Side-chain swaps in a minibinder against a Burkholderiaceae universal stress protein

The target was a universal stress protein from Burkholderiaceae, possibly a single domain of it. The site comprised a strand near its C-terminus and the adjoining helices and loops.

Target sequence: MYDNIVVALDGSEASKCALSEAIQLARLAHGKLTAVYVLDQSAAFTYAGACDPHLLTDAARQVGQSLLDGALAQMRELDVTGEAEIVETQGIAEDIAGALIRCVQRRGADLLVMGTHGRRGVRRMVIGSVAERCVRLATCPVLLIREEAKTEHDTPA

Starting 63-residue binder: MRIRIREAEDGGYYAYLARDDDDDDDDYYDVYIFFPPGSDDDDIEELLRLAMRIAAERRRRRR

Computed backbone of the complex, before any changes:
């Protein structure tokens, strides 16, 4: 039963599509949904030679919180039981995928939903590096959602 | 809607939900699913059913 779902957000159009479809999936399965933003401190360690790592983390946290607030509002509007969480990578050895899977396991999620880019043929699947690593680490199914073409939004924009 | 199944290198399976009427050289997949090793058959079938509904709805929104 897919009644405890995690969706990963990073602000990309693919992740926004993944959120929309995860909400639909939670409605269909009568499940609850947790939106997760990963605060990647490993990149701050790599590039922090010229700047304070806390400045990079604060900016990223603000972006993550804004994305999660929007996700919670969307879940509430559609009557989906939902939560939101910022998950920080731990140390320089853990990447975004590791943090996502750690969160999935801690919450006992039975499905992970992510955005990806798929433009290749059947012989060659193209997914993002985070999604690929999540697949290698996952103990539950991973649902990958492709960015939609802009048909509904062409008029207002 | 066509479903294609591929074994993953490290175990488990990918399911790709493809459009029937795609005439391009580039394949278009609405939804991709990875099932880890040891996934239960009933759980696989249920998620495929849900994903097919998601993929069908995505097609309608694009028209």
């Amino acid at each position: 039963m897919y009644d405890n779902i995690v969706v990963a957000l990073d602000g990309s159009e693919a992740s926004k599509c993944a959120l929309s479809e995860a909400i639909q999936l939670a409605r269909l399965a009568h499940g609850k949904l947790t939106a997760v933003y990963v605060l990647d401190q490993s990149a701050a360690f790599t590039y922090a030679g010229a700047c304070d790592p806390h400045l990079l983390t604060d900016a990223a946290r603000q972006v993550g919180q804004s994305l999660l607030d929007g996700a919670l509002a969307q879940m509430r509007e559609l009557d989906v039981t939902g939560e939101a969480e910022i998950v920080e990578t731990q140390g320089i050895a853990e990447d975004i995928a590791g943090a996502l899977i750690r969160c999935v396991q801690r919450r006992g999620a039975d499905l992970l939903v992510m955005g990806t880019h798929g433009r290749r043929g059947v012989r060659r699947m193209v997914i993002g590096s985070v999604a690929e690593r999540c697949v290698r680490l996952a103990t539950c199914p991973v649902l990958l959602i492709r960015e939609e073409a802009k048909t509904e939004h062409d008029t207002p924009a | 809607m066509r479903i294609r199944i591929r074994e993953a290198e490290d175990g488990g399976y990918y399911a790709y939900l493809a459009r029937d009427d795609d005439d391009d050289d580039d394949d278009y997949y609405d939804v991709y699913i990875f099932f880890p090793p040891g996934s239960d058959d009933d759980d696989i079938e249920e998620l495929l059913r849900l994903a097919m509904r998601i993929a069908a709805e995505r097609r309608r929104r694009r028209r």

Initially, the binder's third strand paired with the target strand V142–I145 through backbone hydrogen bonds. The binder's helix lay against target Y2, L25 and L28, and its arginines reached target E21 and E148. All structures were computed, and every effect on binding was judged from a predicted interface rather than measured. Swaps refer to binder residues, and each variant was compared with the parent, the best design up to that point.

With Y14K introduced, predicted affinity held steady. In the binder's second strand, Y14 had rested on target V135, whereas lysine found no lasting partner. Binder F34 gained packing on target I127 and L144, which may have offset the loss. The swap was not kept.

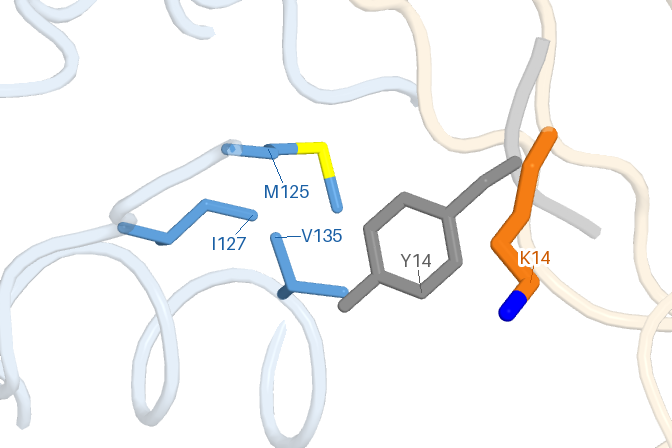
Y14K beside target M125, I127 and V135, with the old side chain gray, the new one orange and target residues blue, as in all close-ups. Only one of the repeated predictions is pictured each time, with dashes for its possible hydrogen bonds; the text counts only contacts that most of the models share.

In silico, the L50H variant's affinity was on par with the parent's. Histidine packed from the helix against target L25 and L28, as leucine had, suggesting that a more polar ring could also cover this hydrophobic patch. Leucine was retained.

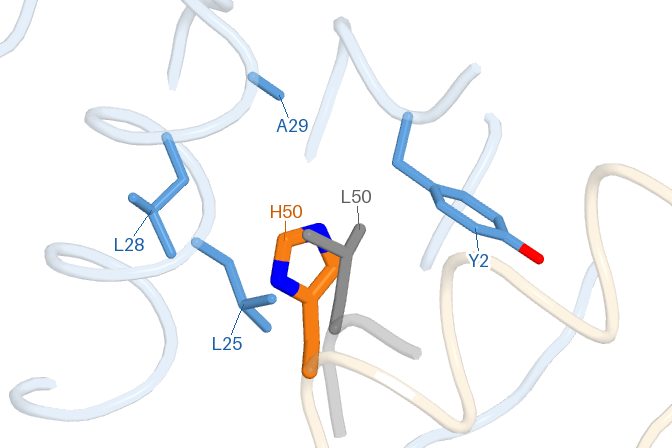
L50H with target Y2, L25, L28 and A29.

The next variant carried D27S/D30Y/Y32E, and predicted affinity improved. In the third strand, E32 kept the tyrosine's backbone hydrogen bond to target L144 and its packing on M125 and L144, but no longer reached T116. S27 grazed target V122–R124, Y30 had no stable contact, and binder Y29 gained packing on target R124. Rearranging charge near the target's arginines may have helped, but no single swap could be credited. This variant became the parent.

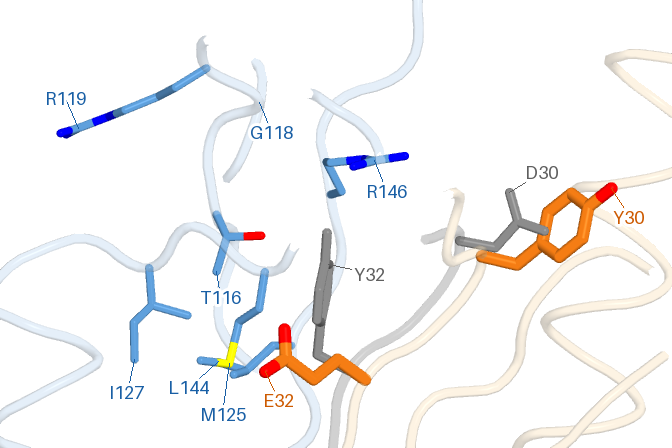
Y32E and D30Y with target T116, M125, L144, R146 and neighbors.

With E46M/L47N/R53E introduced into the helix, predicted affinity fell sharply. M46 still lay against target M1 and Y2, and E53 against L28. N47 hydrogen-bonded to target Y2 but lacked the leucine's contact with L111. A polar amide in this hydrophobic cluster was a plausible cause, although the swaps were not separated.

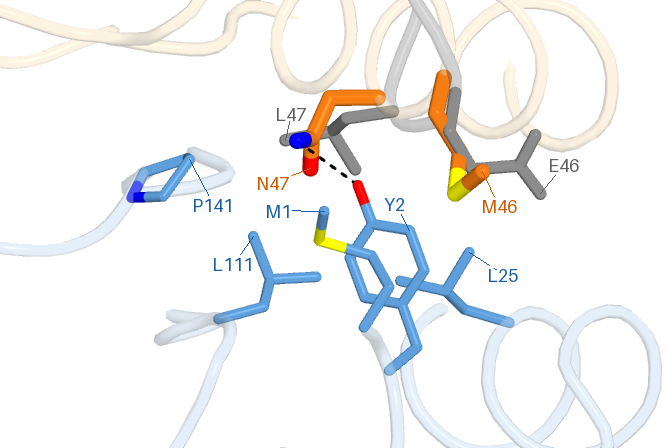
L47N and E46M with target M1, Y2, L25, L111 and P141.

The computed affinity of E32D/I33A/E57V declined steeply relative to the parent, and the binder shifted. D32 preserved the backbone bond to target L144 but lost the packing on M125 and L144. A33 only brushed target L143, on which isoleucine had rested, and V57 made no lasting contact. Shortening adjacent strand side chains probably left the pairing poorly supported.

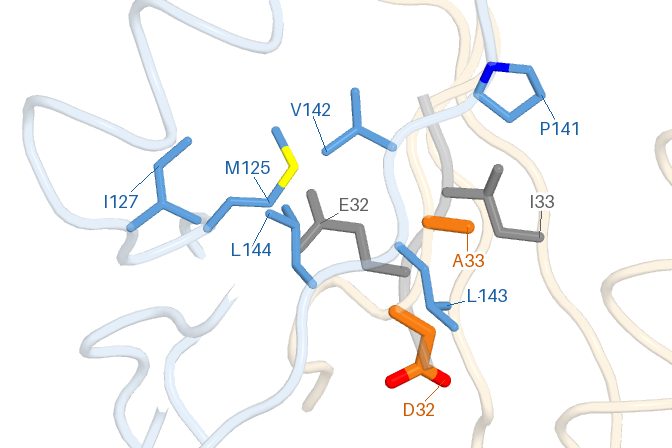
E32D and I33A with target M125, I127 and P141–L144.

For Y29R, predicted affinity worsened. This loop position kept its backbone hydrogen bond to target R146, but the tyrosine's packing on R124 disappeared. An aromatic ring can lie flat against an arginine, an arrangement that a second positive side chain may have been less able to provide.

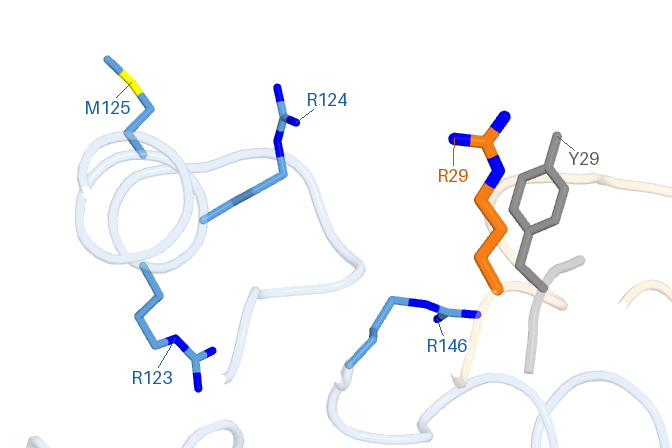
Y29R with target R123, R124, M125 and R146.

With I54L introduced, modelled affinity was essentially unchanged. Leucine retained the helix's contacts with target E21 and Q24 while losing that with L25. The position apparently tolerated either aliphatic shape, and isoleucine stayed.

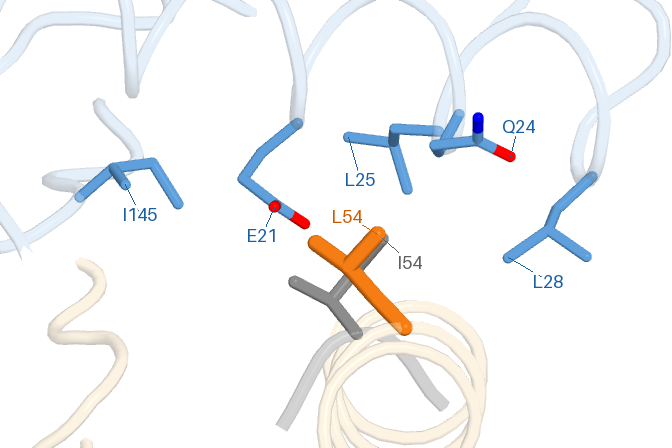
I54L with target E21, Q24, L25, L28 and I145.

In silico, the R61D variant's affinity roughly matched the parent's. The charge reversal, late in the helix, removed salt bridges to target E21 and E148. The binder shifted and its E57 paired with target R27, perhaps in compensation. The swap was not adopted.

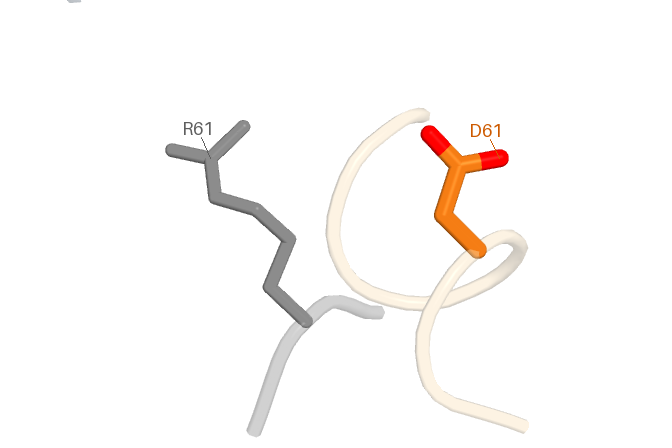
R61D, with the old binder laid onto the new pose and no target residue near enough to draw.

For P36K, predicted affinity dropped. Just beyond the third strand, proline had fitted against target T139, C140 and P141. Lysine hydrogen-bonded to the backbone of target V135 and A138 and touched T139, but gave up C140 and P141. These polar bonds seemingly did not replace the compact ring's fit.

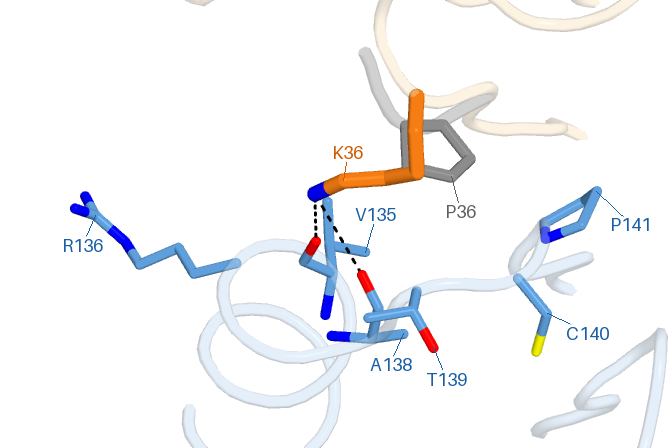
P36K with target V135, R136 and A138–P141.

With D21L/V31T/R61A introduced, predicted affinity stayed level, and the parent was retained. Loop position 21 had no stable target contact before or after, and T31, similar in shape to valine, still packed on target L143. A61 lost the arginine's salt bridges, and binder E57 again met target R27 in a shifted pose, further suggesting that R61 was dispensable.

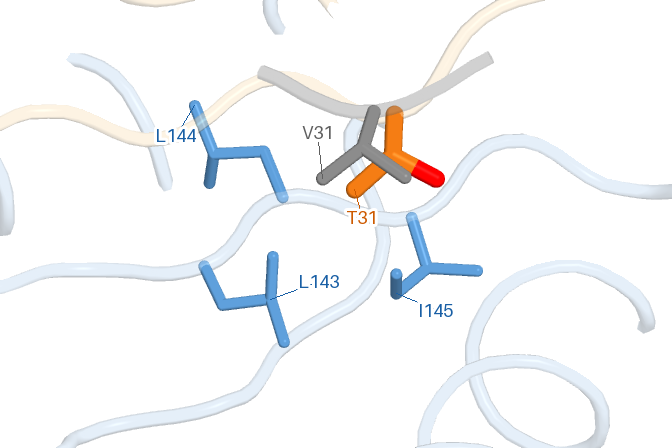
V31T with target L143, L144 and I145.

The computed affinity of P36I fell far below the parent's, and the binder could not be placed with confidence, so its contacts could not be assessed. Together with the lysine result, this suggested that proline's shape or backbone constraint mattered beyond simple hydrophobicity.

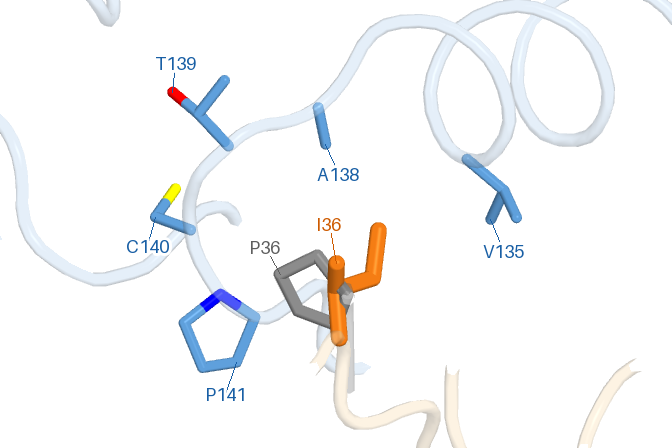
P36I laid onto the parent's pose, with target V135 and A138–P141.

For Y29Q, predicted affinity worsened. Glutamine only skimmed target R146, losing both the tyrosine's backbone bond to it and the packing on R124. Since a neutral replacement also fared poorly, the missing ring explained position 29 better than charge repulsion alone.

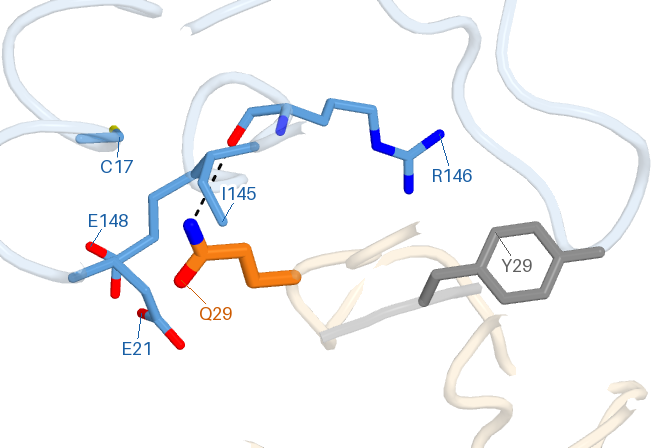
Y29Q, with the old binder laid onto the new pose, near target E21, I145, R146 and E148.

With D25E introduced, modelled affinity held steady. Aspartate had made only glancing contact with target R123, and the longer glutamate merely added a brush with V122. This loop position appeared peripheral, and the swap was not kept.

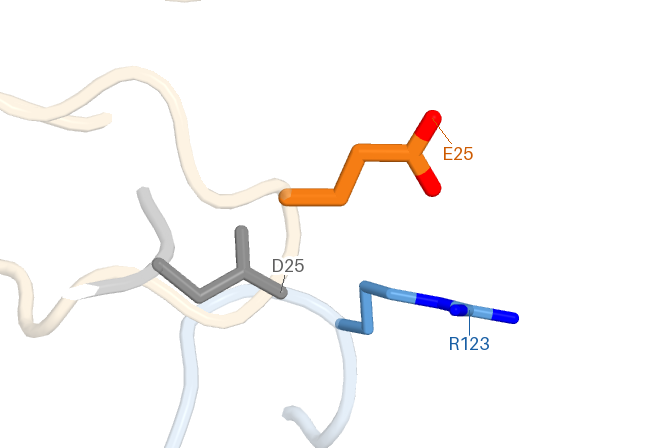
D25E beside target R123, with the old binder laid onto the new pose.

In silico, the F34L variant's affinity declined markedly. Leucine preserved both the strand's backbone bond to target V142 and the packing on V135, although salt bridges from binder D10 and R61 lapsed. Those bridges had been lost harmlessly in other variants, so the contacts did not explain the large drop. The broader aromatic ring may have filled the space better.

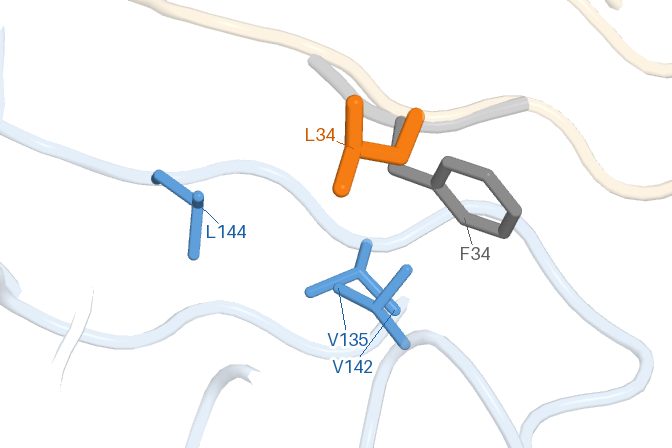
F34L with target V135, V142 and L144.

For S27W/E32Y/I54Y, predicted affinity was much worse. W27 scarcely reached target V122, and Y32 made the same contacts as glutamate. Y54 hydrogen-bonded to target E21 but lost L25, while binder R58 lost its packing on target E21 and its bond to the R146 backbone. Added bulk may have disturbed the helix's seating, but no swap could be singled out.

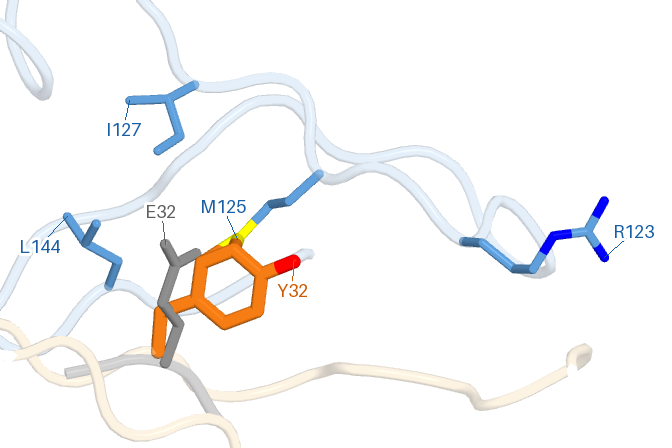
E32Y with target R123, M125, I127 and L144.

With Y14S/E32P/R63Y introduced, predicted affinity fell steeply. Neither S14 nor the terminal Y63 held a target contact. P32 lost the backbone bond to target L144 and the packing on M125 and L144. Proline lacks an amide hydrogen and fits poorly in strands, making disrupted pairing the likeliest cause.

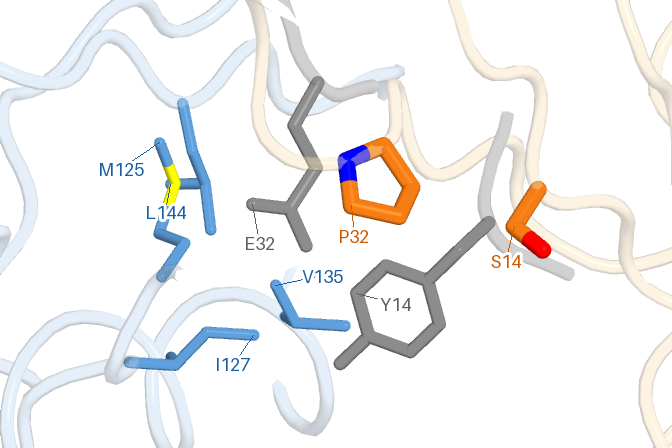
E32P and Y14S with target M125, I127, V135 and L144.

The computed affinity of D21L alone improved over the parent's. Neither side chain engaged the target steadily, but binder Y29 moved its packing from target R124 to R146, and binder Y28 and E32 lost contact with target R146 and M125, respectively. The contacts offered no clear explanation, and the effect was presumably indirect. V31T and R61A may have masked it earlier. The swap was kept.

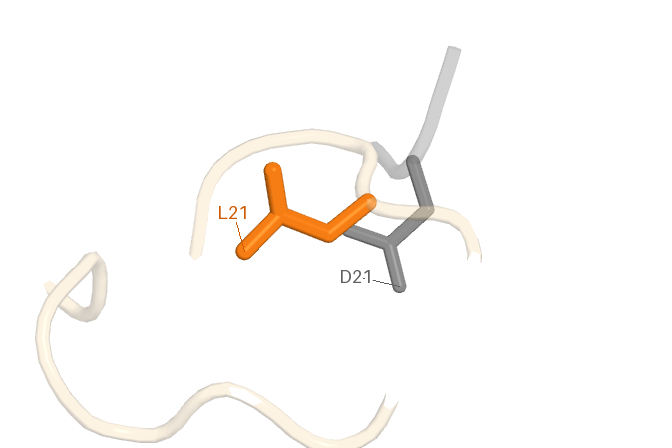
D21L, with no target residue near enough to draw.

The best design overall carried D21L/D27S/D30Y/Y32E. It had a confidently modelled interface and was predicted to bind better than the starting binder.

Final sequence: MRIRIREAEDGGYYAYLARDLDDDDDSYYYVEIFFPPGSDDDDIEELLRLAMRIAAERRRRRR

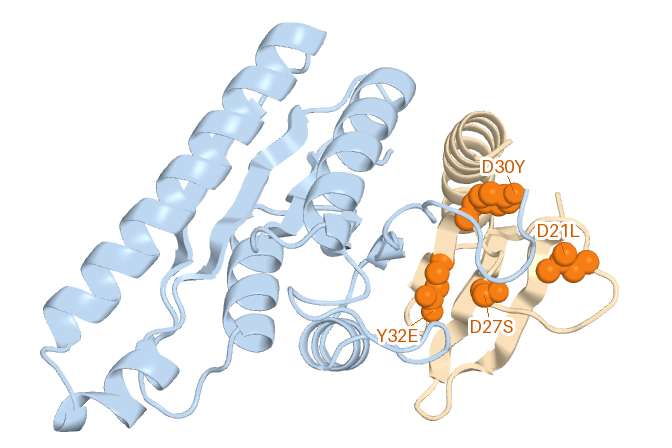
The final complex, with the target pale blue, the binder pale orange and side chains that differ from the start as orange spheres.

Overall, the predictions favored a binder strand paired with target V142 and L144 through positions 34 and 32, flanked by closely fitting side chains. Single swaps supported phenylalanine at 34 against target V135, proline at 36 against T139–P141, and tyrosine at 29 beside the target's arginines. Combined swaps suggested, less firmly, glutamate at 32, isoleucine at 33 on target L143, and leucine at 47 against target Y2, L111 and P141. Leucine was preferred to aspartate at 21, away from the interface. Along the helix, position 50 accepted leucine or histidine, 54 accepted isoleucine or leucine, and the salt bridges from 61 appeared optional. The predictions disfavored replacing the rings at 29, 34 and 36, as well as variants that shortened the strand's side chains, placed proline within it, made 47 polar or added bulk at 27, 32 and 54 together.